Mutations in a minibinder directed at a Bacillota metal-binding protein

Target sequence, possibly a single domain of the protein: MDLVKEAIFLGFSGAAVMDTKELVFVPEYRTFCEENLCGCYNVNPACPPESGTAEEMKQRALQYEKTLVLQTMQEDMHDSAQYKKDKLLQNKMTEELAEKMKAEGKTDILIMSAGPYKHNSCMSAYCVDAQKMADAAGMLCWTDDGMVRYFSQILFHE

Starting minibinder, 63 residues: GLPPISKKEMEEALELIREYLEEQGISEKVIDIIISFLKNNEIPVRKDYAERVAIRALDNVFI

Backbone model:
Amino acid sequence: MDLVKEAIFLGFSGAAVMDTKELVFVPEYRTFCEENLCGCYNVNPACPPESGTAEEMKQRALQYEKTLVLQTMQEDMHDSAQYKKDKLLQNKMTEELAEKMKAEGKTDILIMSAGPYKHNSCMSAYCVDAQKMADAAGMLCWTDDGMVRYFSQILFHE
Amino acid sequence: GLPPISKKEMEEALELIREYLEEQGISEKVIDIIISFLKNNEIPVRKDYAERVAIRALDNVFI
């Protein structure tokens, strides 16, 4: 399966495969989870503290040699309710691609979702710097072009 | 396109972001991390967009 072509076929606006070791992990970002900004801290088993320390989750991610970085892009409506809806769409599309990968024999995969989603830990829980991730993937992240970009990852073995 | 953001304009925009986040009750520790992220990644922040950037940072900074 050509993962990038399949992602574009499913409707992602961007997709790239890169080495997981190119990710930048910032343990200080764990503070966002501990402040419970999203409401899931110590509630969802896929979120901290049950999901693990920043170091434990970093090492979990690094068990996988490759990451498929996935992007959707939406017009910025300046509305937090719309941002939540767009993240849900990103996560549903990621789940669909992950199921296709499993059906083709890639059954040991790890999803980093766009915010908490079902049993998946999000990129914030892994303490990933999303701007540096996008830079390494050759994608735009933060811009002033009137668009909002959302990201998820599917980590997999070579 | 828009003219390049001056260093002074960038600093003023970051201060407006800090003020907005303080009004929302966000801890100083989280605010400092957001400001550092925006500065270190050279995110283009204009004064008239400061509130939008702050809202996005709370919803999207690390995803």

The site on the metal-binding protein combined the aromatic residues Y29, F32, Y83 and W142 with polar neighbours such as E35, K87, Q131 and D144. Binder helix 2 ran from target F32 toward Q131, the following loop reached target W142 and D144, and helix 3 lay along target H78, S80 and Y83. All structures and binding effects described here came from prediction rather than measurement. Each step mutated the baseline, meaning the best design so far, and was compared with it. Mutations always refer to the binder.

1. V30F ranked about the same as the starting design and was not kept. On helix 2, valine rested against target F32 and E35, and phenylalanine extended that reach to T31 and L37. The ring covered more surface without a net predicted benefit.

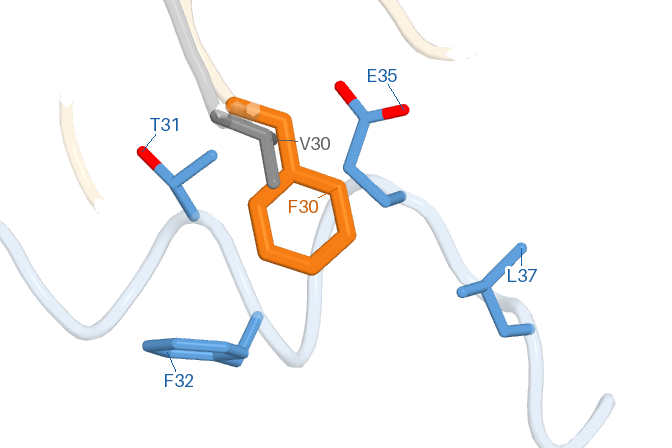
V30F, with the old side chain in gray, the new one in orange, and target T31, F32, E35 and L37 in blue. Throughout, dashed lines are the polar contacts of just the one model drawn; the discussion ignores those that don't recur across predictions.

2. A57W/D59W left computed binding essentially unchanged and was set aside. Both positions lay on helix 3. Despite its size, W57 only grazed target W142, as alanine had. W59 traded a hydrogen bond to target S80 for packing against S80 and K84, changes that may have offset each other.

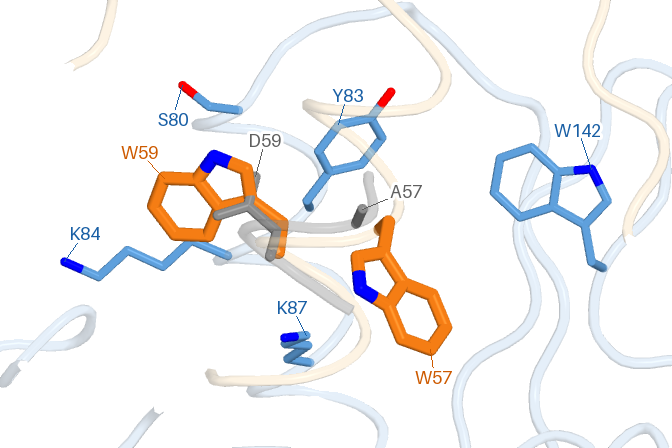
A57W/D59W with target S80, Y83, K84, K87 and W142.

3. V30I made no appreciable difference to the ranking, and the baseline stood. Like phenylalanine, isoleucine added target T31 and L37 to the existing contacts with F32 and E35. More hydrophobic bulk here seemed to be tolerated but insufficient to improve this design.

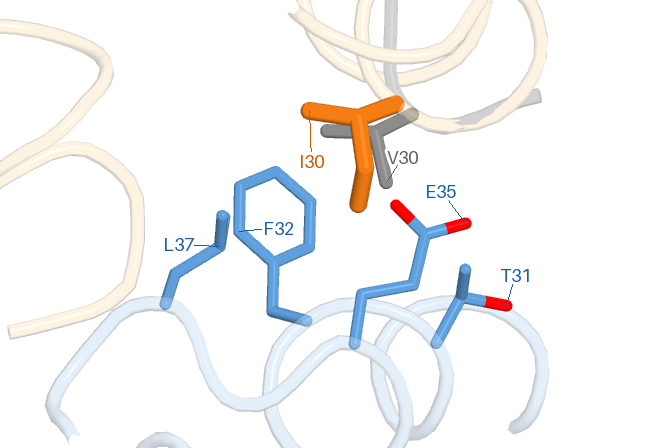
V30I beside target T31, F32, E35 and L37.

4. N41R/R56F ranked far worse and was discarded. In the baseline, N41 on helix 2 hydrogen-bonded to target K132, while R56 on helix 3 lay against target Y83, W142 and V148. The mutant could not be placed reliably on the target, so its contacts were uncertain. An arginine near K132 might have been repelled, but either mutation could have caused the loss.

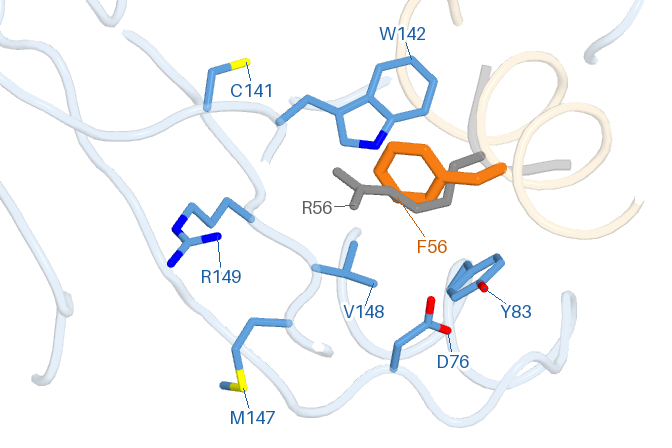
R56F amid target D76, Y83, W142, V148 and R149.

5. A57L was expected neither to help nor to hurt, and was not retained. Leucine on helix 3 made fuller contact with target W142 than alanine had, and binder R56 gained a salt bridge to target D76, while binder I43 parted from target Q131. Together these shifts brought no advantage.

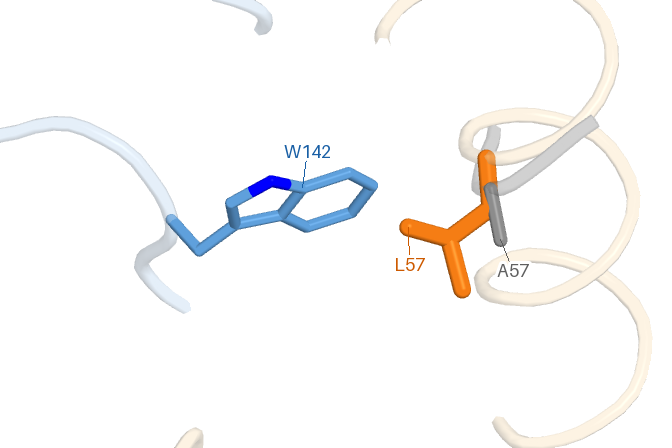
A57L next to target W142.

6. With V61L/I63V, computed binding went down, so the starting design remained the baseline. L61 on helix 3 settled against target W142, which valine had only brushed. At the previously loose C terminus, V63 met target K87 and formed a backbone hydrogen bond to S124. These apparent gains did not explain the decline.

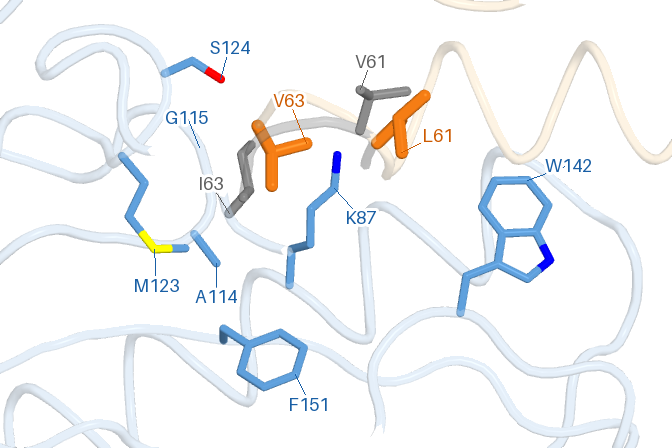
V61L/I63V with target K87, M123, S124, W142 and F151.

7. V53A ranked better and became the baseline. Valine on helix 3 had scarcely reached target W142, yet the smaller alanine sat against it. Binder L38 and P44 also came into contact with W142, and R56 formed a salt bridge to target D76. Removing the branched side chain probably let the binder close around the tryptophan, and alanine's preference for helices may have contributed.

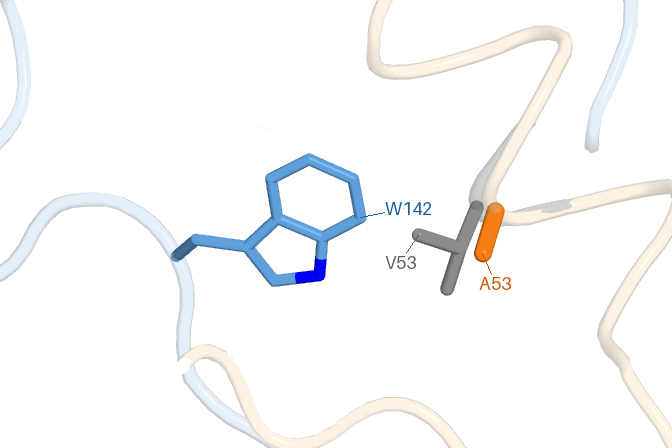
V53A beside target W142.

8. F62Y/I63L was expected to hurt and was dropped. At the end of helix 3, F62 had lain against target Y29 and F32, whereas tyrosine moved to C141, W142, R149 and F151. The terminal residue left target L37 and C38 to fill the vacated place. This rearrangement, which also cost binder N60 its contacts with target Y83 and K87, may have been the poorer fit.

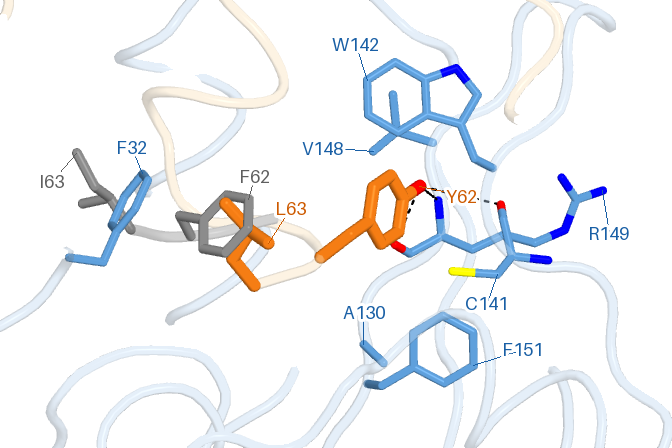
F62Y/I63L near target F32, W142, R149 and F151, with the old binder superimposed on the new pose.

9. I55A/F62W sent computed binding sharply down and was rejected. On helix 3, I55 had only skimmed target S80 and Y83, and alanine made no lasting contact. W62 still met target Y29 and F32 but lost the backbone hydrogen bond to S124, while binder P44 withdrew from target W142, T143 and D144. The larger ring may have shifted the binder, although I55A could also have been responsible.

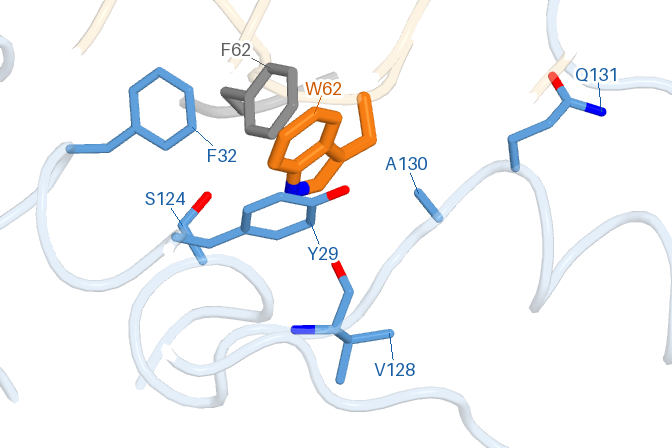
F62W near target Y29, F32 and S124, with the old binder overlaid on the new pose.

10. D59N/F62L ranked worse, leaving the baseline in place. Asparagine preserved the hydrogen bonds to target S80 and K87. Leucine kept target F32 but lost Y29 and the backbone bond to S124. This suggested that phenylalanine better spanned the aromatic pair, though F62L was not tested alone.

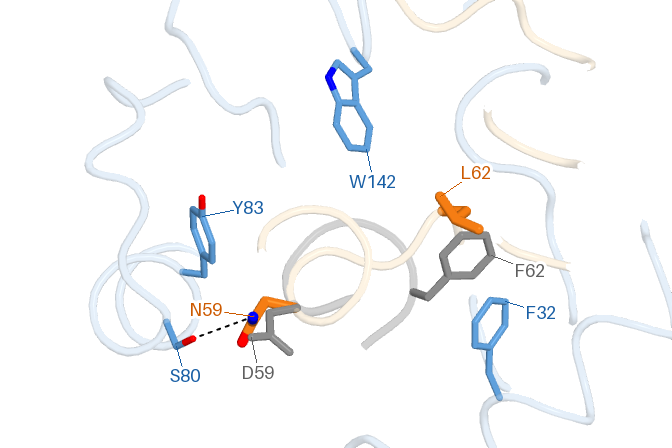
D59N/F62L with target F32, S80, Y83 and W142, the old binder superimposed on the new pose.

11. Computed binding fell steeply with L38Y/I43V, and neither mutation was kept. Tyrosine on helix 2 touched target W142 as leucine had, while the shorter loop residue V43 retained W142 but lost Q131. Binder A57 also separated from W142, hinting at disturbed packing around that ring.

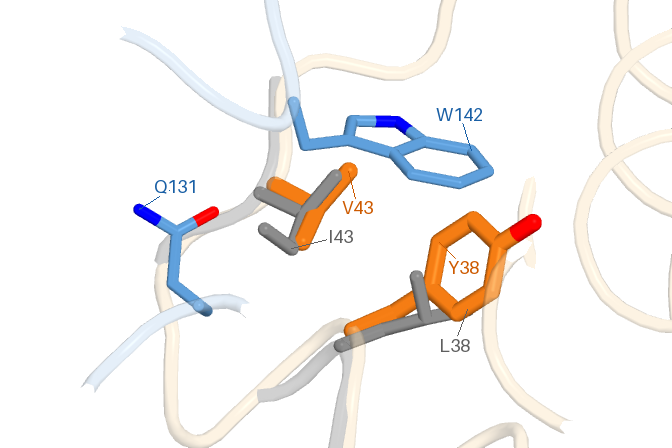
L38Y/I43V with target Q131 and W142.

12. N41F/I55L was expected to hurt considerably and was not adopted. N41 had hydrogen-bonded to target D129 and K132. Phenylalanine, whose side chain cannot make those bonds, only brushed D129 and Q131, and position 55 stayed peripheral. Replacing a polar group beside charged target residues was the likelier cause, though it was not isolated.

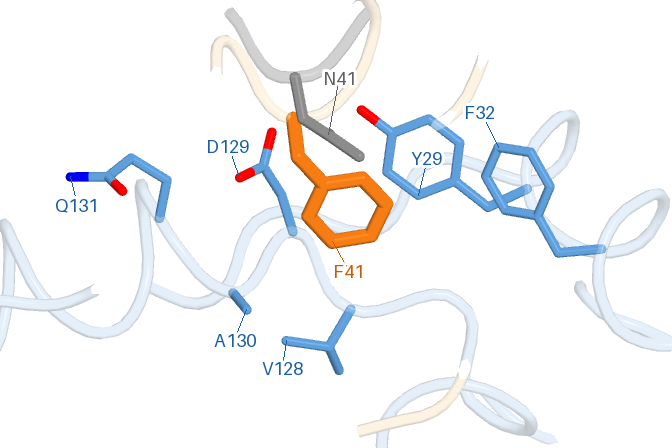
N41F near target Y29, F32, D129 and Q131, with the old binder overlaid on the new pose.

13. L38Y alone ranked far worse and was discarded. Tyrosine made only glancing contact with target W142, where leucine had fitted closely. Binder P44 lost W142 as well, and I43 lost target Q131. L38Y was therefore sufficient for a loss like that in step 11, plausibly because its rigid, polar-tipped ring disrupted the cluster around the tryptophan.

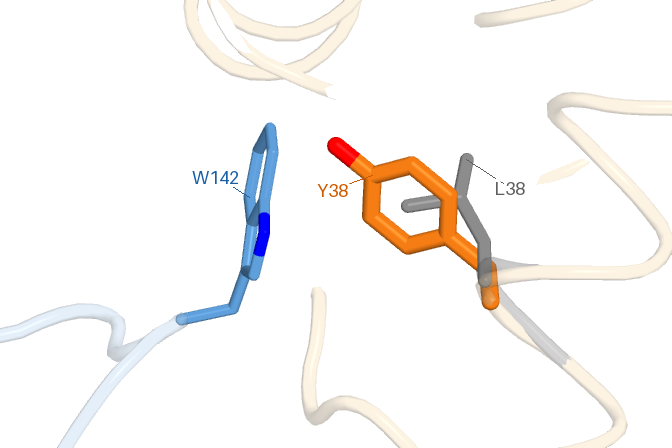
L38Y beside target W142.

14. With Y20F/V30I, computed binding went up, and both mutations were carried forward. Position 20 on helix 1 had no persistent target contact before or after. I30 added target T31 to F32, E35 and L37. Because V30I had been neutral in step 3, Y20F may have acted through the binder's own fold, but the baseline had since changed and the credit could not be assigned.

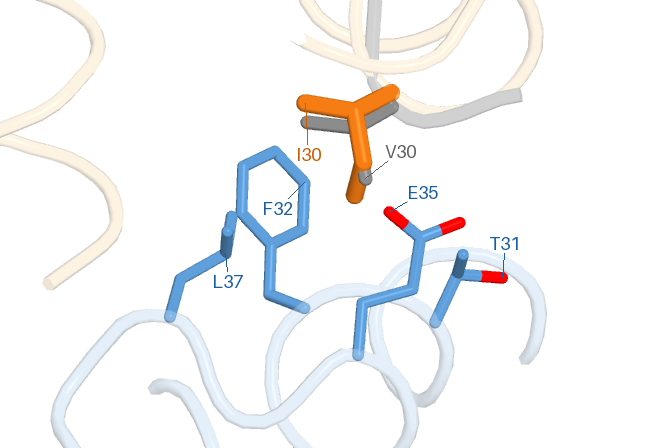
V30I with target T31, F32, E35 and L37.

15. F37Y/D59Y ranked better and became the baseline. On helix 2, Y37 kept target D129 and Q131, gave up W142, and gained a hydrogen bond to the Q131 backbone, presumably through its hydroxyl. Y59 lost the hydrogen bond to target S80 but stayed against it and kept the backbone bond to K87. Either the new polar contact or the replacement of a charged residue could have helped.

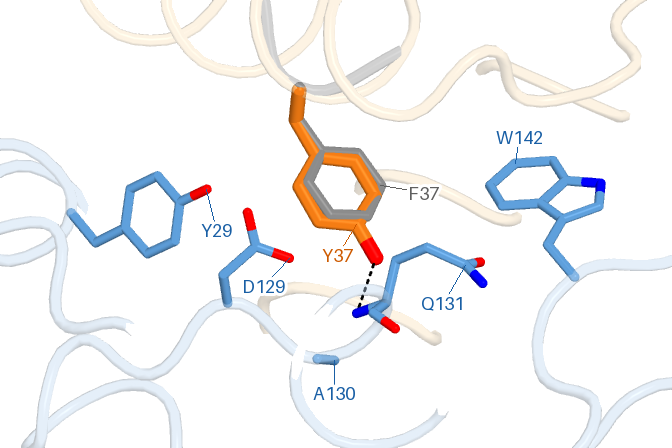
F37Y among target Y29, D129, A130, Q131 and W142.

16. I34G/N60L lowered computed binding and was dropped. Glycine, which also tends to destabilize helices, removed most of the contact between position 34 on helix 2 and target F32. On helix 3, leucine lay against target Y83, K87 and Y150 but lacked the hydrogen bonds N60 had made to K87 and to the backbone of target R149. Both losses were plausible causes.

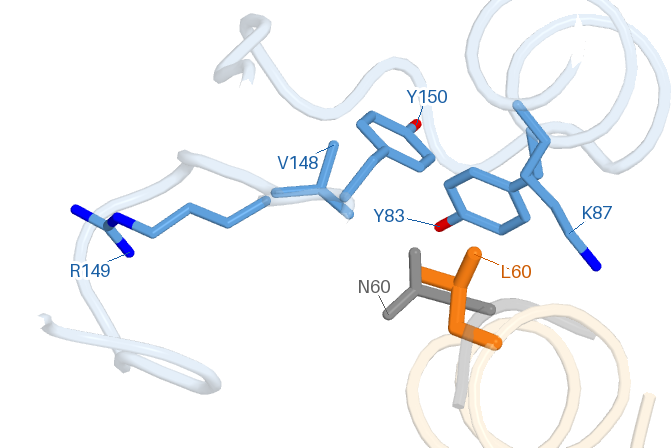
N60L with target Y83, K87, V148, R149 and Y150.

17. L2A/Y59I ranked worse and was not retained. In the N-terminal loop, alanine met target D144 more fully than leucine had. I59 shifted from target S80 to Y83 and K84, while binder N60 lost Y83 and its backbone bond to target K87. Disturbing that neighbour may have outweighed the new packing.

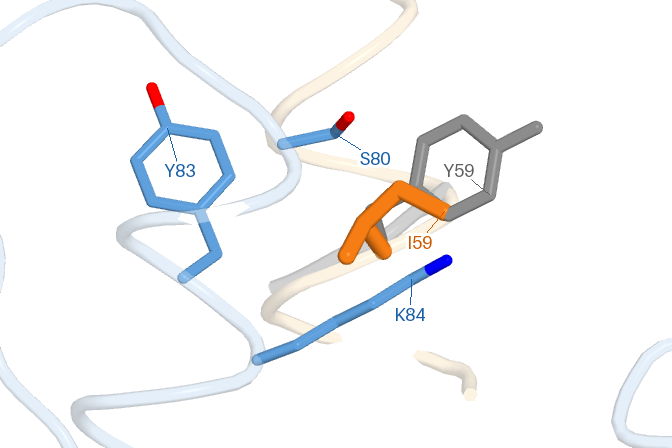
Y59I beside target S80, Y83 and K84.

18. I33L/I55V ranked about level with the baseline, which was kept. Leucine on helix 2 reproduced the contacts of isoleucine with target E28, Y29, T31 and F32, and position 55 remained at the margin near target H78, S80 and Y83. The site appeared to tolerate this pair of conservative changes.

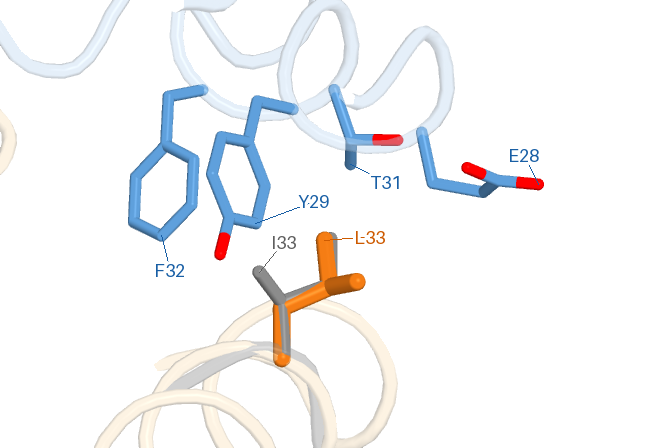
I33L with target E28, Y29, T31 and F32.

The best design was that of step 15. It carried Y20F/V30I/F37Y/V53A/D59Y, ranked far better than the start, and had a confidently predicted interface.

Final sequence: GLPPISKKEMEEALELIREFLEEQGISEKIIDIIISYLKNNEIPVRKDYAERAAIRALYNVFI

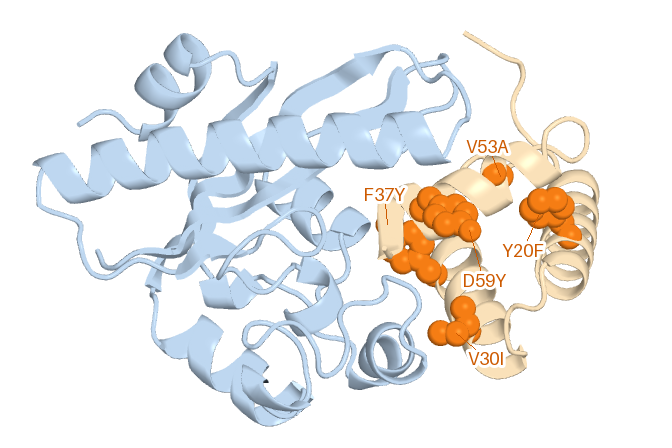
The final complex, with the target in pale blue, the binder in pale orange, and side chains that differ from the start as orange spheres.

The predictions favored a close fit around target W142, with a small residue at binder position 53, leucine at 38, and nonpolar support from I43, P44, A57 and V61. On the target's Y29 and F32 surface, they favored aliphatic side chains at binder positions 30, 33 and 34 and phenylalanine at 62. Every replacement of F62 ranked worse, although each came with another mutation.

At the polar parts of the site, the favored design paired binder N41 with target D129 and K132, N60 with target K87 and R149, and S27 with target E35. Binder R46 and R56 formed salt bridges to target D144 and D76, respectively, and tyrosines at binder positions 37 and 59 were favored as a pair. The predictions argued most directly against tyrosine at 38 and, from paired mutations only, against glycine at 34 or replacing N41, R56 or N60. Extra bulk at 30 or 57 brought no predicted gain by itself, so side chains that fitted the aromatic surfaces and preserved nearby hydrogen bonds were a better guide than size.